# Reading a nanobody interface one side chain at a time

A phenylalanine at the end of a helix is the landmark of this binding site, with a leucine beside it and many acidic side chains nearby. It belongs to our target, a bacterial transcriptional activator domain-containing protein from Cohnella rhizosphaerae. The binder is a 114-residue nanobody. Every structure and binding effect discussed here is computed, and none is measured.

Target sequence: MDATWCIDKRERLLVLYLDRSRQYCRYLLKQGDEDGAERKLVELLRRYPLDEGFHELMLGLLERRGDRTGFIQHYHRLSDILEQEFGLQPGDGVKQLYERVLNAGKASG

Starting nanobody: DVQLQESGGGLVQAGGSLRLSCAASGSIRGFAIVGWWRQAPGKEREFVARIGSGGSKTLADSVKGRFTISIDSAENTLALQMNRLKPEDTAVYYCFAASSGKYWGQGTQVTVSS

This is the structural model for those sequences.
């Protein structure tokens, strides 16, 4: 009973922590602190590799820097993890971002 | 641990609609993934729809255009709106959430009669 109470409280705090961590990373990016955001996202993704929100923020940062190779590598890492763990592809919004990055990289002019 | 409780299943005629709900013991927005899987008799459990922590949605091809997945933040519930139901949608529908672990509800039966 006491152990169950502690586990339930810990899960609620984890959920809050993850939500606030996404907000904090968005704040760092908004302030132009891309290096700080990247460091935090790397740490968060190491611990919570299934969090599509952290992945989407990292992908956005890589796109903004013009790091097309890093973007593509990270997208495929996310895709592999989701397939392995759930048999899923990345969400529609993440796939749309990937398609935009691929199209922007094509030589048209 | 996380507890998931489905509701809203039942018997409906083909062409009809049902709305499933899933209540979670933790904040539903905090999970890495929340969604619905289903299992028909004699078949493996199959994916129906999910929402990721970034808000991105995915629906199985077999239900696109007919089913809608959403989060009701005020009620802290995950919902599946099922329209234009077909007999092949007959299954037990399971709520699913993942974070540090994977959690399944007990399931709710949906039966679509022709």
């Amino acid at each position: 009973m006491d152990a169950t109470w502690c586990i339930d409280k810990r899960e609620r705090l984890l959920v809050l922590y993850l939500d606030r961590s996404r907000q904090y990373c968005r704040y760092l990016l908004k302030q132009g602190d891309e290096d700080g955001a990247e460091r935090k996202l790397v740490e968060l993704l190491r611990r919570y590799p299934l969090d599509e929100g952290f992945h989407e923020l990292m992908l956005g940062l890589l796109e903004r820097r013009g790091d097309r190779t890093g973007f593509i590598q990270h997208y495929h890492r996310l895709s592999d993890i989701l397939e392995q763990e759930f048999g899923l592809q990345p969400g529609d919004g993440v796939k749309q971002l990937y398609e935009r990055v691929l199209n922007a990289g094509k030589a048209s002019g | 641990d996380v507890q998931l409780q489905e509701s809203g299943g039942g018997l409906v005629q083909a062409g009809g609609s049902l709305r499933l709900s899933c209540a979670a013991s933790g904040s539903i927005r905090g999970f890495a993934i929340v969604g619905w899987w289903r299992q028909a008799p004699g078949k493996e459990r199959e994916f129906v729809a999910r929402i990721g922590s970034g808000g991105s949605k995915t629906l199985a091809d077999s239900v696109k255009g007919r089913f809608t997945i959403s989060i009701d933040s005020a009620e802290n519930t995950l919902a599946l709106q099922m329209n234009r139901l077909k007999p092949e949608d007959t299954a037990v529908y399971y709520c699913f959430a993942a974070s540090s672990g994977k959690y399944w509800g007990q399931g709710t039966q949906v039966t679509v009669s022709s």

Numbering runs sequentially along each chain and follows no antibody scheme. The landmark is target Phe86, which the starting binder surrounds with Ile33, Phe96, Ala98 and Lys102. Binder Trp37, Phe47 and Arg50 lie against target Leu88. Each step mutates the binder and compares the result with the best design so far.

## Step 1: A98I

Put simply, A98I is predicted to make this binder hold the target less tightly. Position 98, in CDR3, touches target Phe86 as either alanine or isoleucine. With isoleucine, however, binder Ile33 moves from Phe86 to target Leu88, Phe96 loses Phe86, and Arg50 loses its nonpolar contact with Leu88. The branched side chain seems to crowd its neighbours, and we keep alanine.

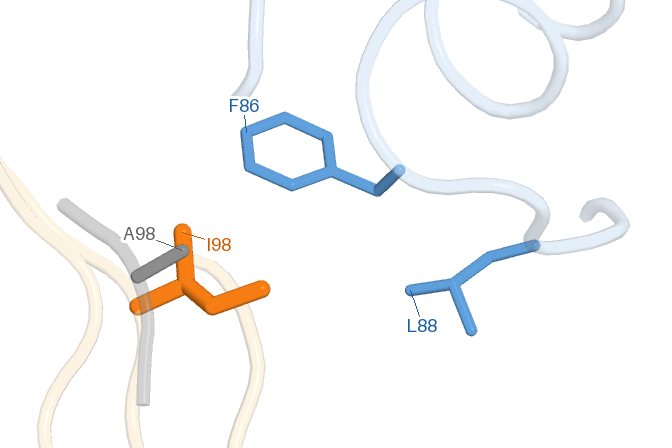
A98I beside target Phe86 and Leu88, with the old side chain gray, the new one orange and target residues blue. These views use one predicted model apiece and draw its polar contacts as dashes; the discussion ignores those that don't recur across predictions.

## Step 2: G30Y

With G30Y, the binder underperforms the starting design in predicted binding. Gly30, in CDR1, makes a backbone hydrogen bond to target Arg22, whereas tyrosine rests against target Thr4 and Leu14. The binder repositions, gaining contacts with target Trp5 but losing hydrogen bonds to target Asp8, Gly53 and Asp92. The ring may be too large for the original arrangement. Glycine stays.

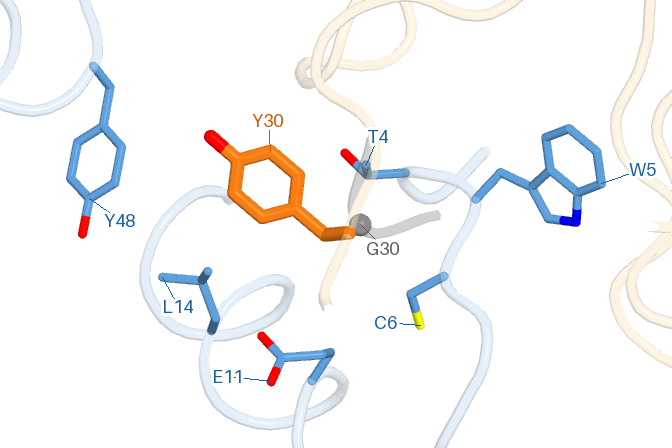
G30Y, with the old binder laid onto the new pose, near target Thr4, Trp5 and Leu14.

## Step 3: S99R

Where S99R is made, the modelled affinity climbs. Ser99, in CDR3, only grazes target Glu11 and Leu50, while the long, positive arginine forms a salt bridge with Glu11. The binder also settles differently: its Arg29 pairs with target Asp19 and its Lys64 with target Asp92, while the backbone hydrogen bonds from its Asp1, Gly30 and Lys57 disappear. Better charge pairing with this acidic surface probably outweighs those losses. We carry S99R forward.

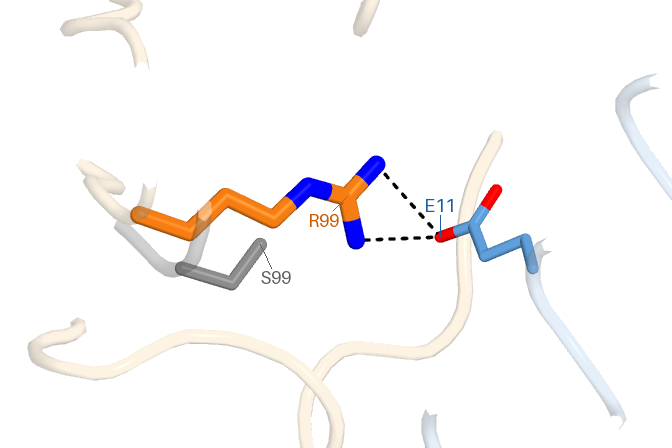
S99R and target Glu11.

## Step 4: A98I

On the S99R background, the computed verdict on A98I is detrimental. Isoleucine keeps alanine's contact with target Phe86, and binder Phe96 gains one with target Leu88. Yet binder Ile33 again loses Phe86, Arg50 loses Leu88, and Ser56 gives up a hydrogen bond to target Glu56. Crowding remains the likely cause, so Ala98 stays.

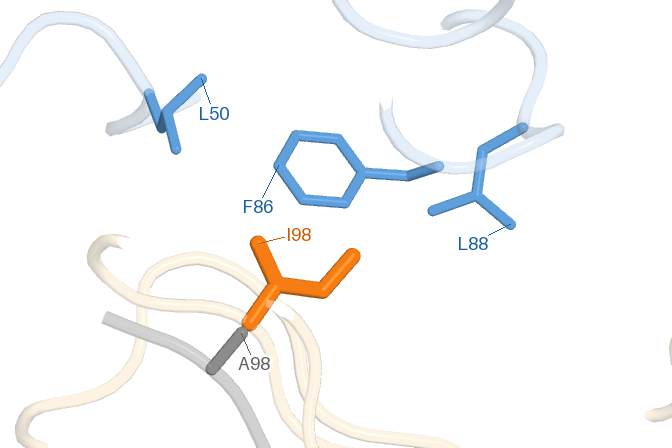
A98I with target Leu50, Phe86 and Leu88.

## Step 5: K57T

If you make K57T in this binder, predicted binding goes up. In the present arrangement, neither lysine nor threonine at this CDR2 position holds a lasting contact with the target. Nearby, binder Ser53 gains hydrogen bonds to target Arg22 and loses its bond to the backbone of target Gly53. The shorter threonine may act indirectly by adjusting the loop, though the contacts do not settle this. The best design so far becomes K57T/S99R.

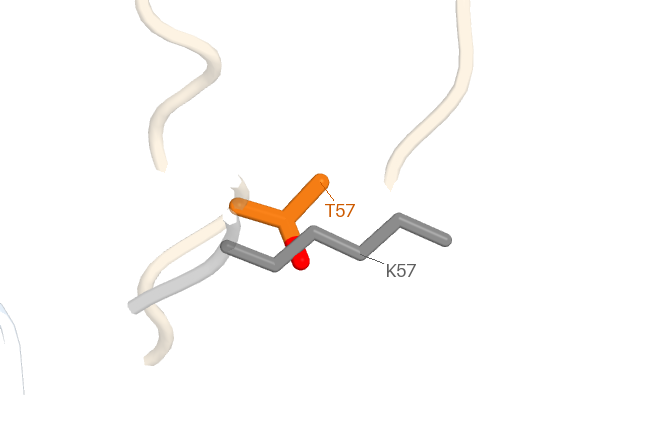
K57T, with no target residue close enough to be drawn.

## Step 6: G26K

Against the best design so far, G26K ranks higher for predicted binding. Gly26, in CDR1, scarcely reaches target Glu11, whereas lysine lies against it. Framework residues Gln3, Ala23 and Ser25 of the binder also come to rest on target Trp5. The broader contact may explain the gain, and a positive charge should suit this acidic area, although Lys26 forms no salt bridge here. We continue with G26K/K57T/S99R.

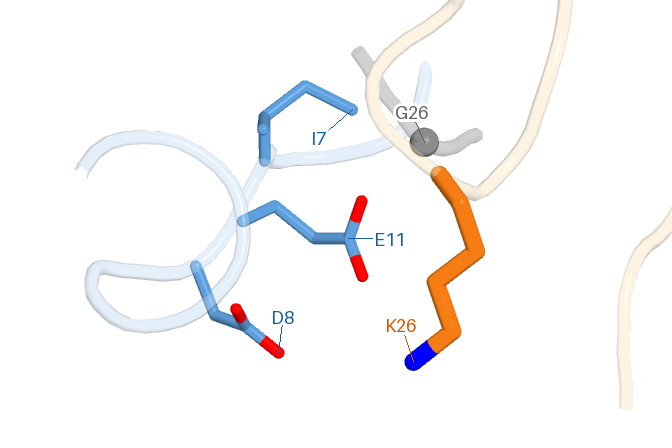
G26K near target Ile7, Asp8 and Glu11.

## Step 7: K102A

Put simply, K102A is expected to make the binder stick far less tightly. Lys102, in CDR3, forms a salt bridge with target Glu85, hydrogen bonds to its backbone, and lies along both Glu85 and Phe86. Alanine retains only the Phe86 contact. Binder Thr58 picks up target Asp92, but Ser53 and Ser56 lose hydrogen bonds. Losing the hold on Glu85 is the likeliest cause, and lysine stays.

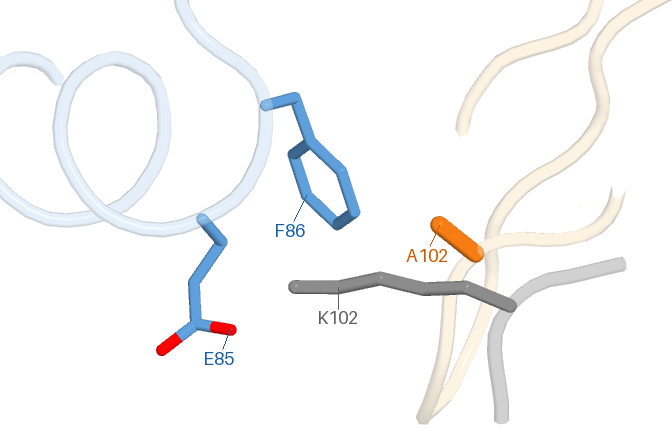
K102A beside target Glu85 and Phe86.

## Step 8: A98I

Added to G26K/K57T/S99R, A98I underperforms the best design so far in the prediction. Position 98 still touches target Phe86, but binder Ile33 slides over to target Leu88 and Arg50 loses its contact there. New contacts from binder Phe96 and Thr58 apparently do not compensate. The same disturbance in different backgrounds suggests a local shortage of room. We keep alanine.

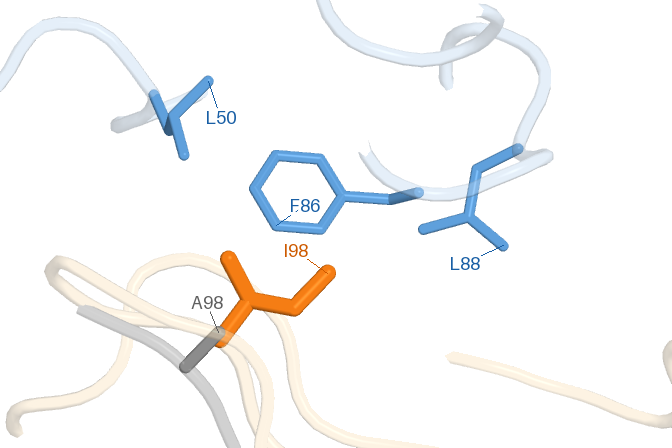
A98I among target Leu50, Phe86 and Leu88.

## Step 9: S53A

Where S53A is made, predicted affinity is essentially preserved. Binder Ser53, in CDR2, hydrogen bonds to target Arg22 and Asp51. Alanine gives up those bonds, sits against Asp51 and makes a backbone hydrogen bond with target Gly53. The hydroxyl thus looks dispensable, perhaps because exposed polar groups can bond to water instead. With no clear gain, serine stays.

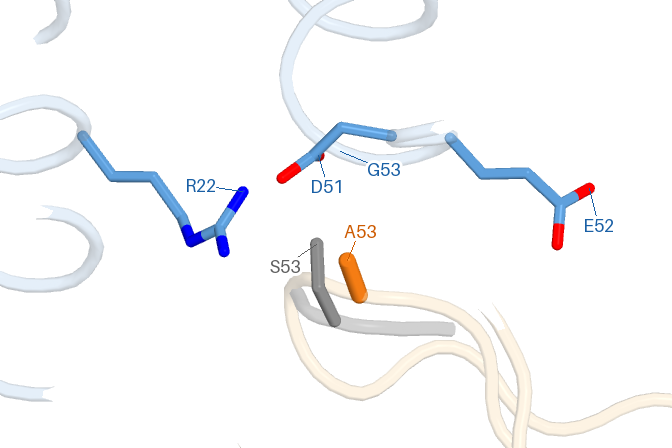
S53A with target Arg22, Asp51, Glu52 and Gly53.

## Step 10: A98P

The computed verdict on A98P is strongly detrimental. Proline touches target Phe86 just as alanine does, so the contacts do not explain the drop. Proline restricts the backbone and lacks an amide hydrogen, which could strain the base of CDR3. We do not adopt it.

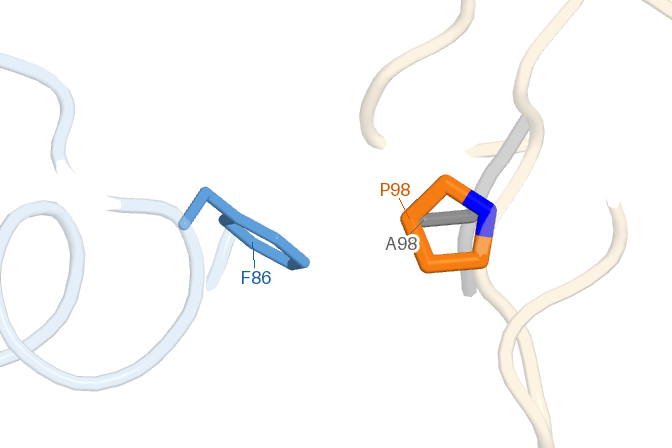
A98P and target Phe86.

## Step 11: S53Y

If you make S53Y, modelled binding goes down. Tyrosine replaces serine's hydrogen bonds with nonpolar contacts to target Leu18, Arg22 and Asp51. Elsewhere, binder Gln3 gains a hydrogen bond to target Trp5, but Ser27 loses its close fit against target Glu11, Ser56 its bond to Glu56, and Lys102 its close fit against Glu85. Since alanine is tolerated, bulk is a likelier cause than the missing serine bonds. Ser53 remains.

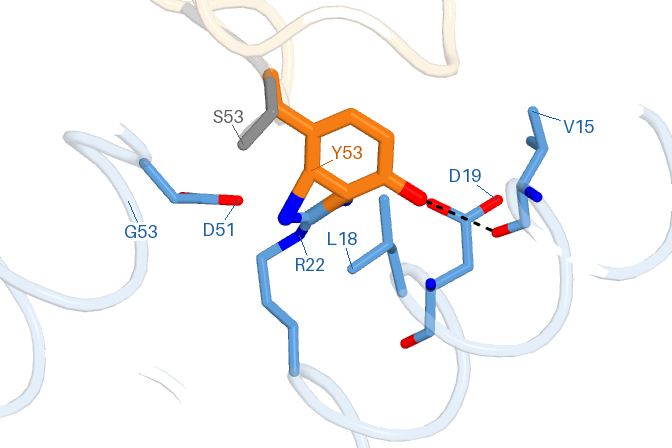
S53Y near target Leu18, Arg22 and Asp51.

## Step 12: I33L

Compared with the best design so far, I33L ranks about equally for predicted binding. Both isomers at this CDR1 position lie against target Phe86, and a new salt bridge from binder Lys26 to target Asp8 brings no evident net benefit. The position seems to accept either shape of aliphatic side chain. We keep isoleucine.

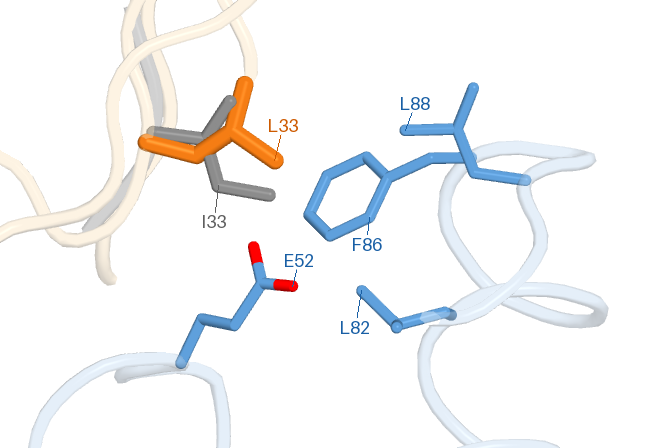
I33L with target Glu52, Leu82, Phe86 and Leu88.

## Step 13: K102P

Put simply, K102P loosens the binder's predicted grip. Proline still touches target Phe86 but loses all of lysine's interactions with Glu85, and the salt bridge from binder Lys64 to target Asp92 also goes. This again points to the value of Glu85, although the contacts do not show why proline costs less than alanine. Lysine stays.

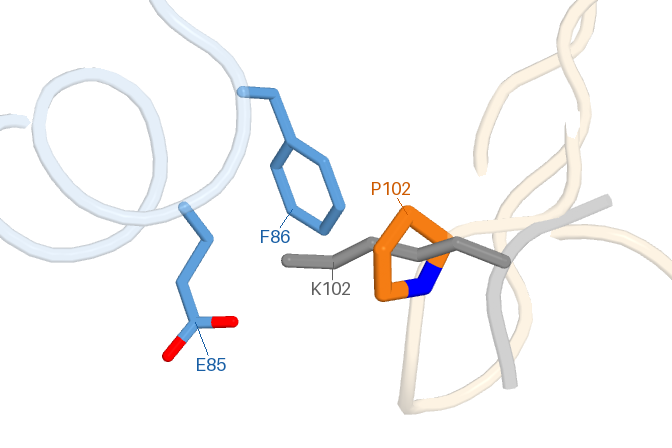
K102P beside target Glu85 and Phe86.

## Step 14: S53K

With S53K, the binder is predicted to underperform the best design so far. Lysine drops serine's hydrogen bonds and brings its positive charge up against target Arg22, which is also positive. Binder Lys26 gains a salt bridge to target Asp8, but Ser27 and Ser56 lose the same contacts as with tyrosine. Size is probably the shared problem, with repulsion added here. We keep serine.

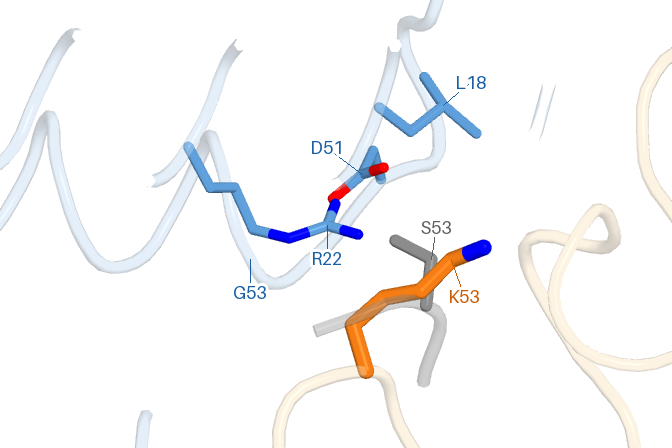
S53K near target Leu18, Arg22 and Asp51.

## Step 15: K102G

Where K102G is made, computed affinity falls sharply. Glycine loses the salt bridge and hydrogen bond to target Glu85 and hardly reaches Phe86. Binder Ile33 also leaves Phe86, and Arg50 loses its contact with target Leu88. Each replacement for Lys102 forfeits Glu85, and glycine appears to loosen the nonpolar cluster too. Lys102 is retained.

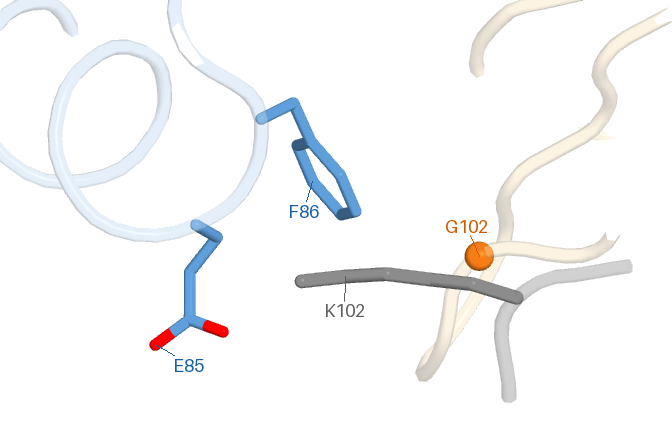
K102G beside target Glu85 and Phe86.

## Step 16: G30A

The predicted verdict on G30A is inconsequential. Binder Gly30 now only brushes target Leu14, Val15 and Leu18, and alanine's methyl group makes a firmer contact with Leu14. There seems to be room for a methyl but little reward for it, while the much larger tyrosine repositions the starting design. Glycine stays.

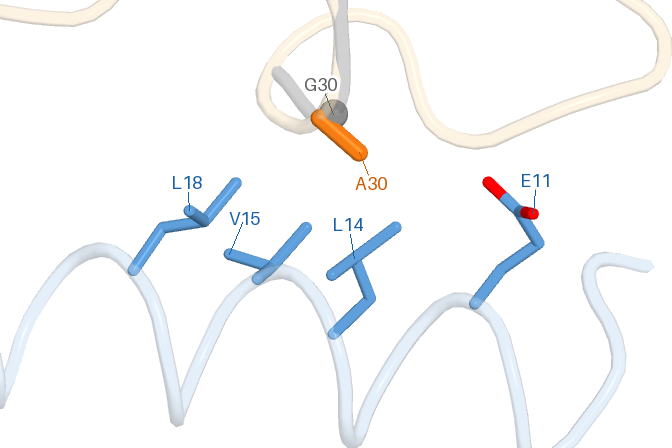
G30A near target Glu11, Leu14, Val15 and Leu18.

## Step 17: S56G

If you make S56G, expected binding stays about where it is. Binder Ser56, in CDR2, hydrogen bonds to target Glu56, and glycine has no lasting contact. This bond appears to contribute little, so its loss in earlier steps probably does not account for those outcomes. We keep serine.

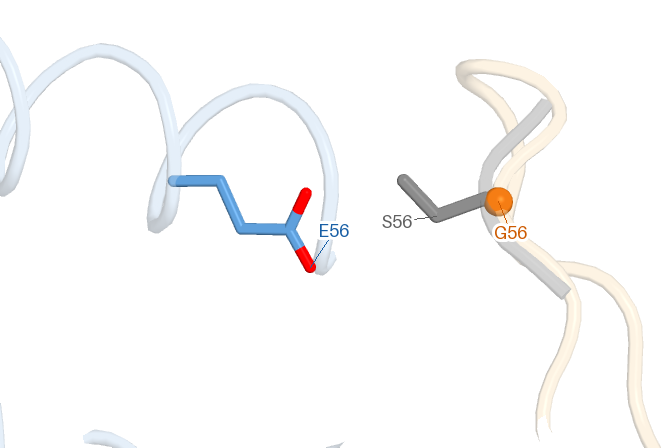
S56G and target Glu56.

## The resulting design

The best design overall is G26K/K57T/S99R. It ranks far above the start for predicted binding, and its interface is modelled with confidence.

Final nanobody: DVQLQESGGGLVQAGGSLRLSCAASKSIRGFAIVGWWRQAPGKEREFVARIGSGGSTTLADSVKGRFTISIDSAENTLALQMNRLKPEDTAVYYCFAARSGKYWGQGTQVTVSS

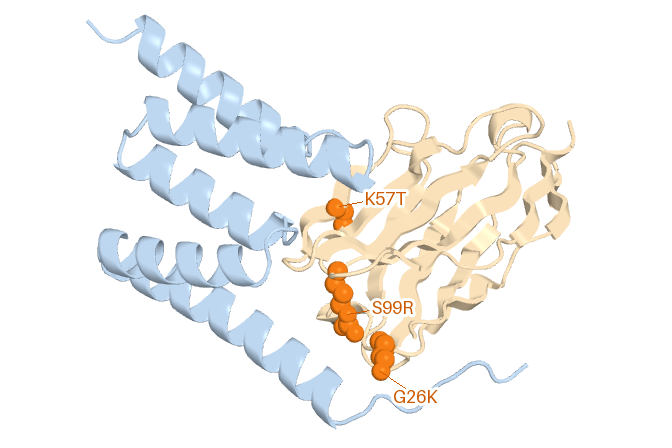
The whole final complex, with the target pale blue, the binder pale orange and the side chains that differ from the start as orange spheres.

## What this target wants from a binder

The predictions favor a snug nonpolar cluster around target Phe86 and Leu88, built from binder Ile33, Trp37, Phe47, Phe96 and Ala98. Position 33 accepts leucine too, but position 98 does best with alanine, and isoleucine and proline are to be avoided there.

Around that cluster, the predictions favor long, positive side chains facing the target's acids: binder Lys102 at Glu85, and Arg99 and Lys26 at Glu11. Shortening Lys102 is costly with every replacement tried. Binder Arg29, Arg50 and Lys64 also form salt bridges, and the framework covers target Trp5, though no mutation tests these directly.

Positive charge is not favored everywhere. Threonine is preferred to lysine at binder position 57, and position 53, facing target Arg22, does best with a small, uncharged serine or alanine. Position 30 likewise suits glycine or alanine, and the hydroxyl at 56 appears optional. In these models, it pays to keep tight spots small and to place positive charge where an acid can meet it.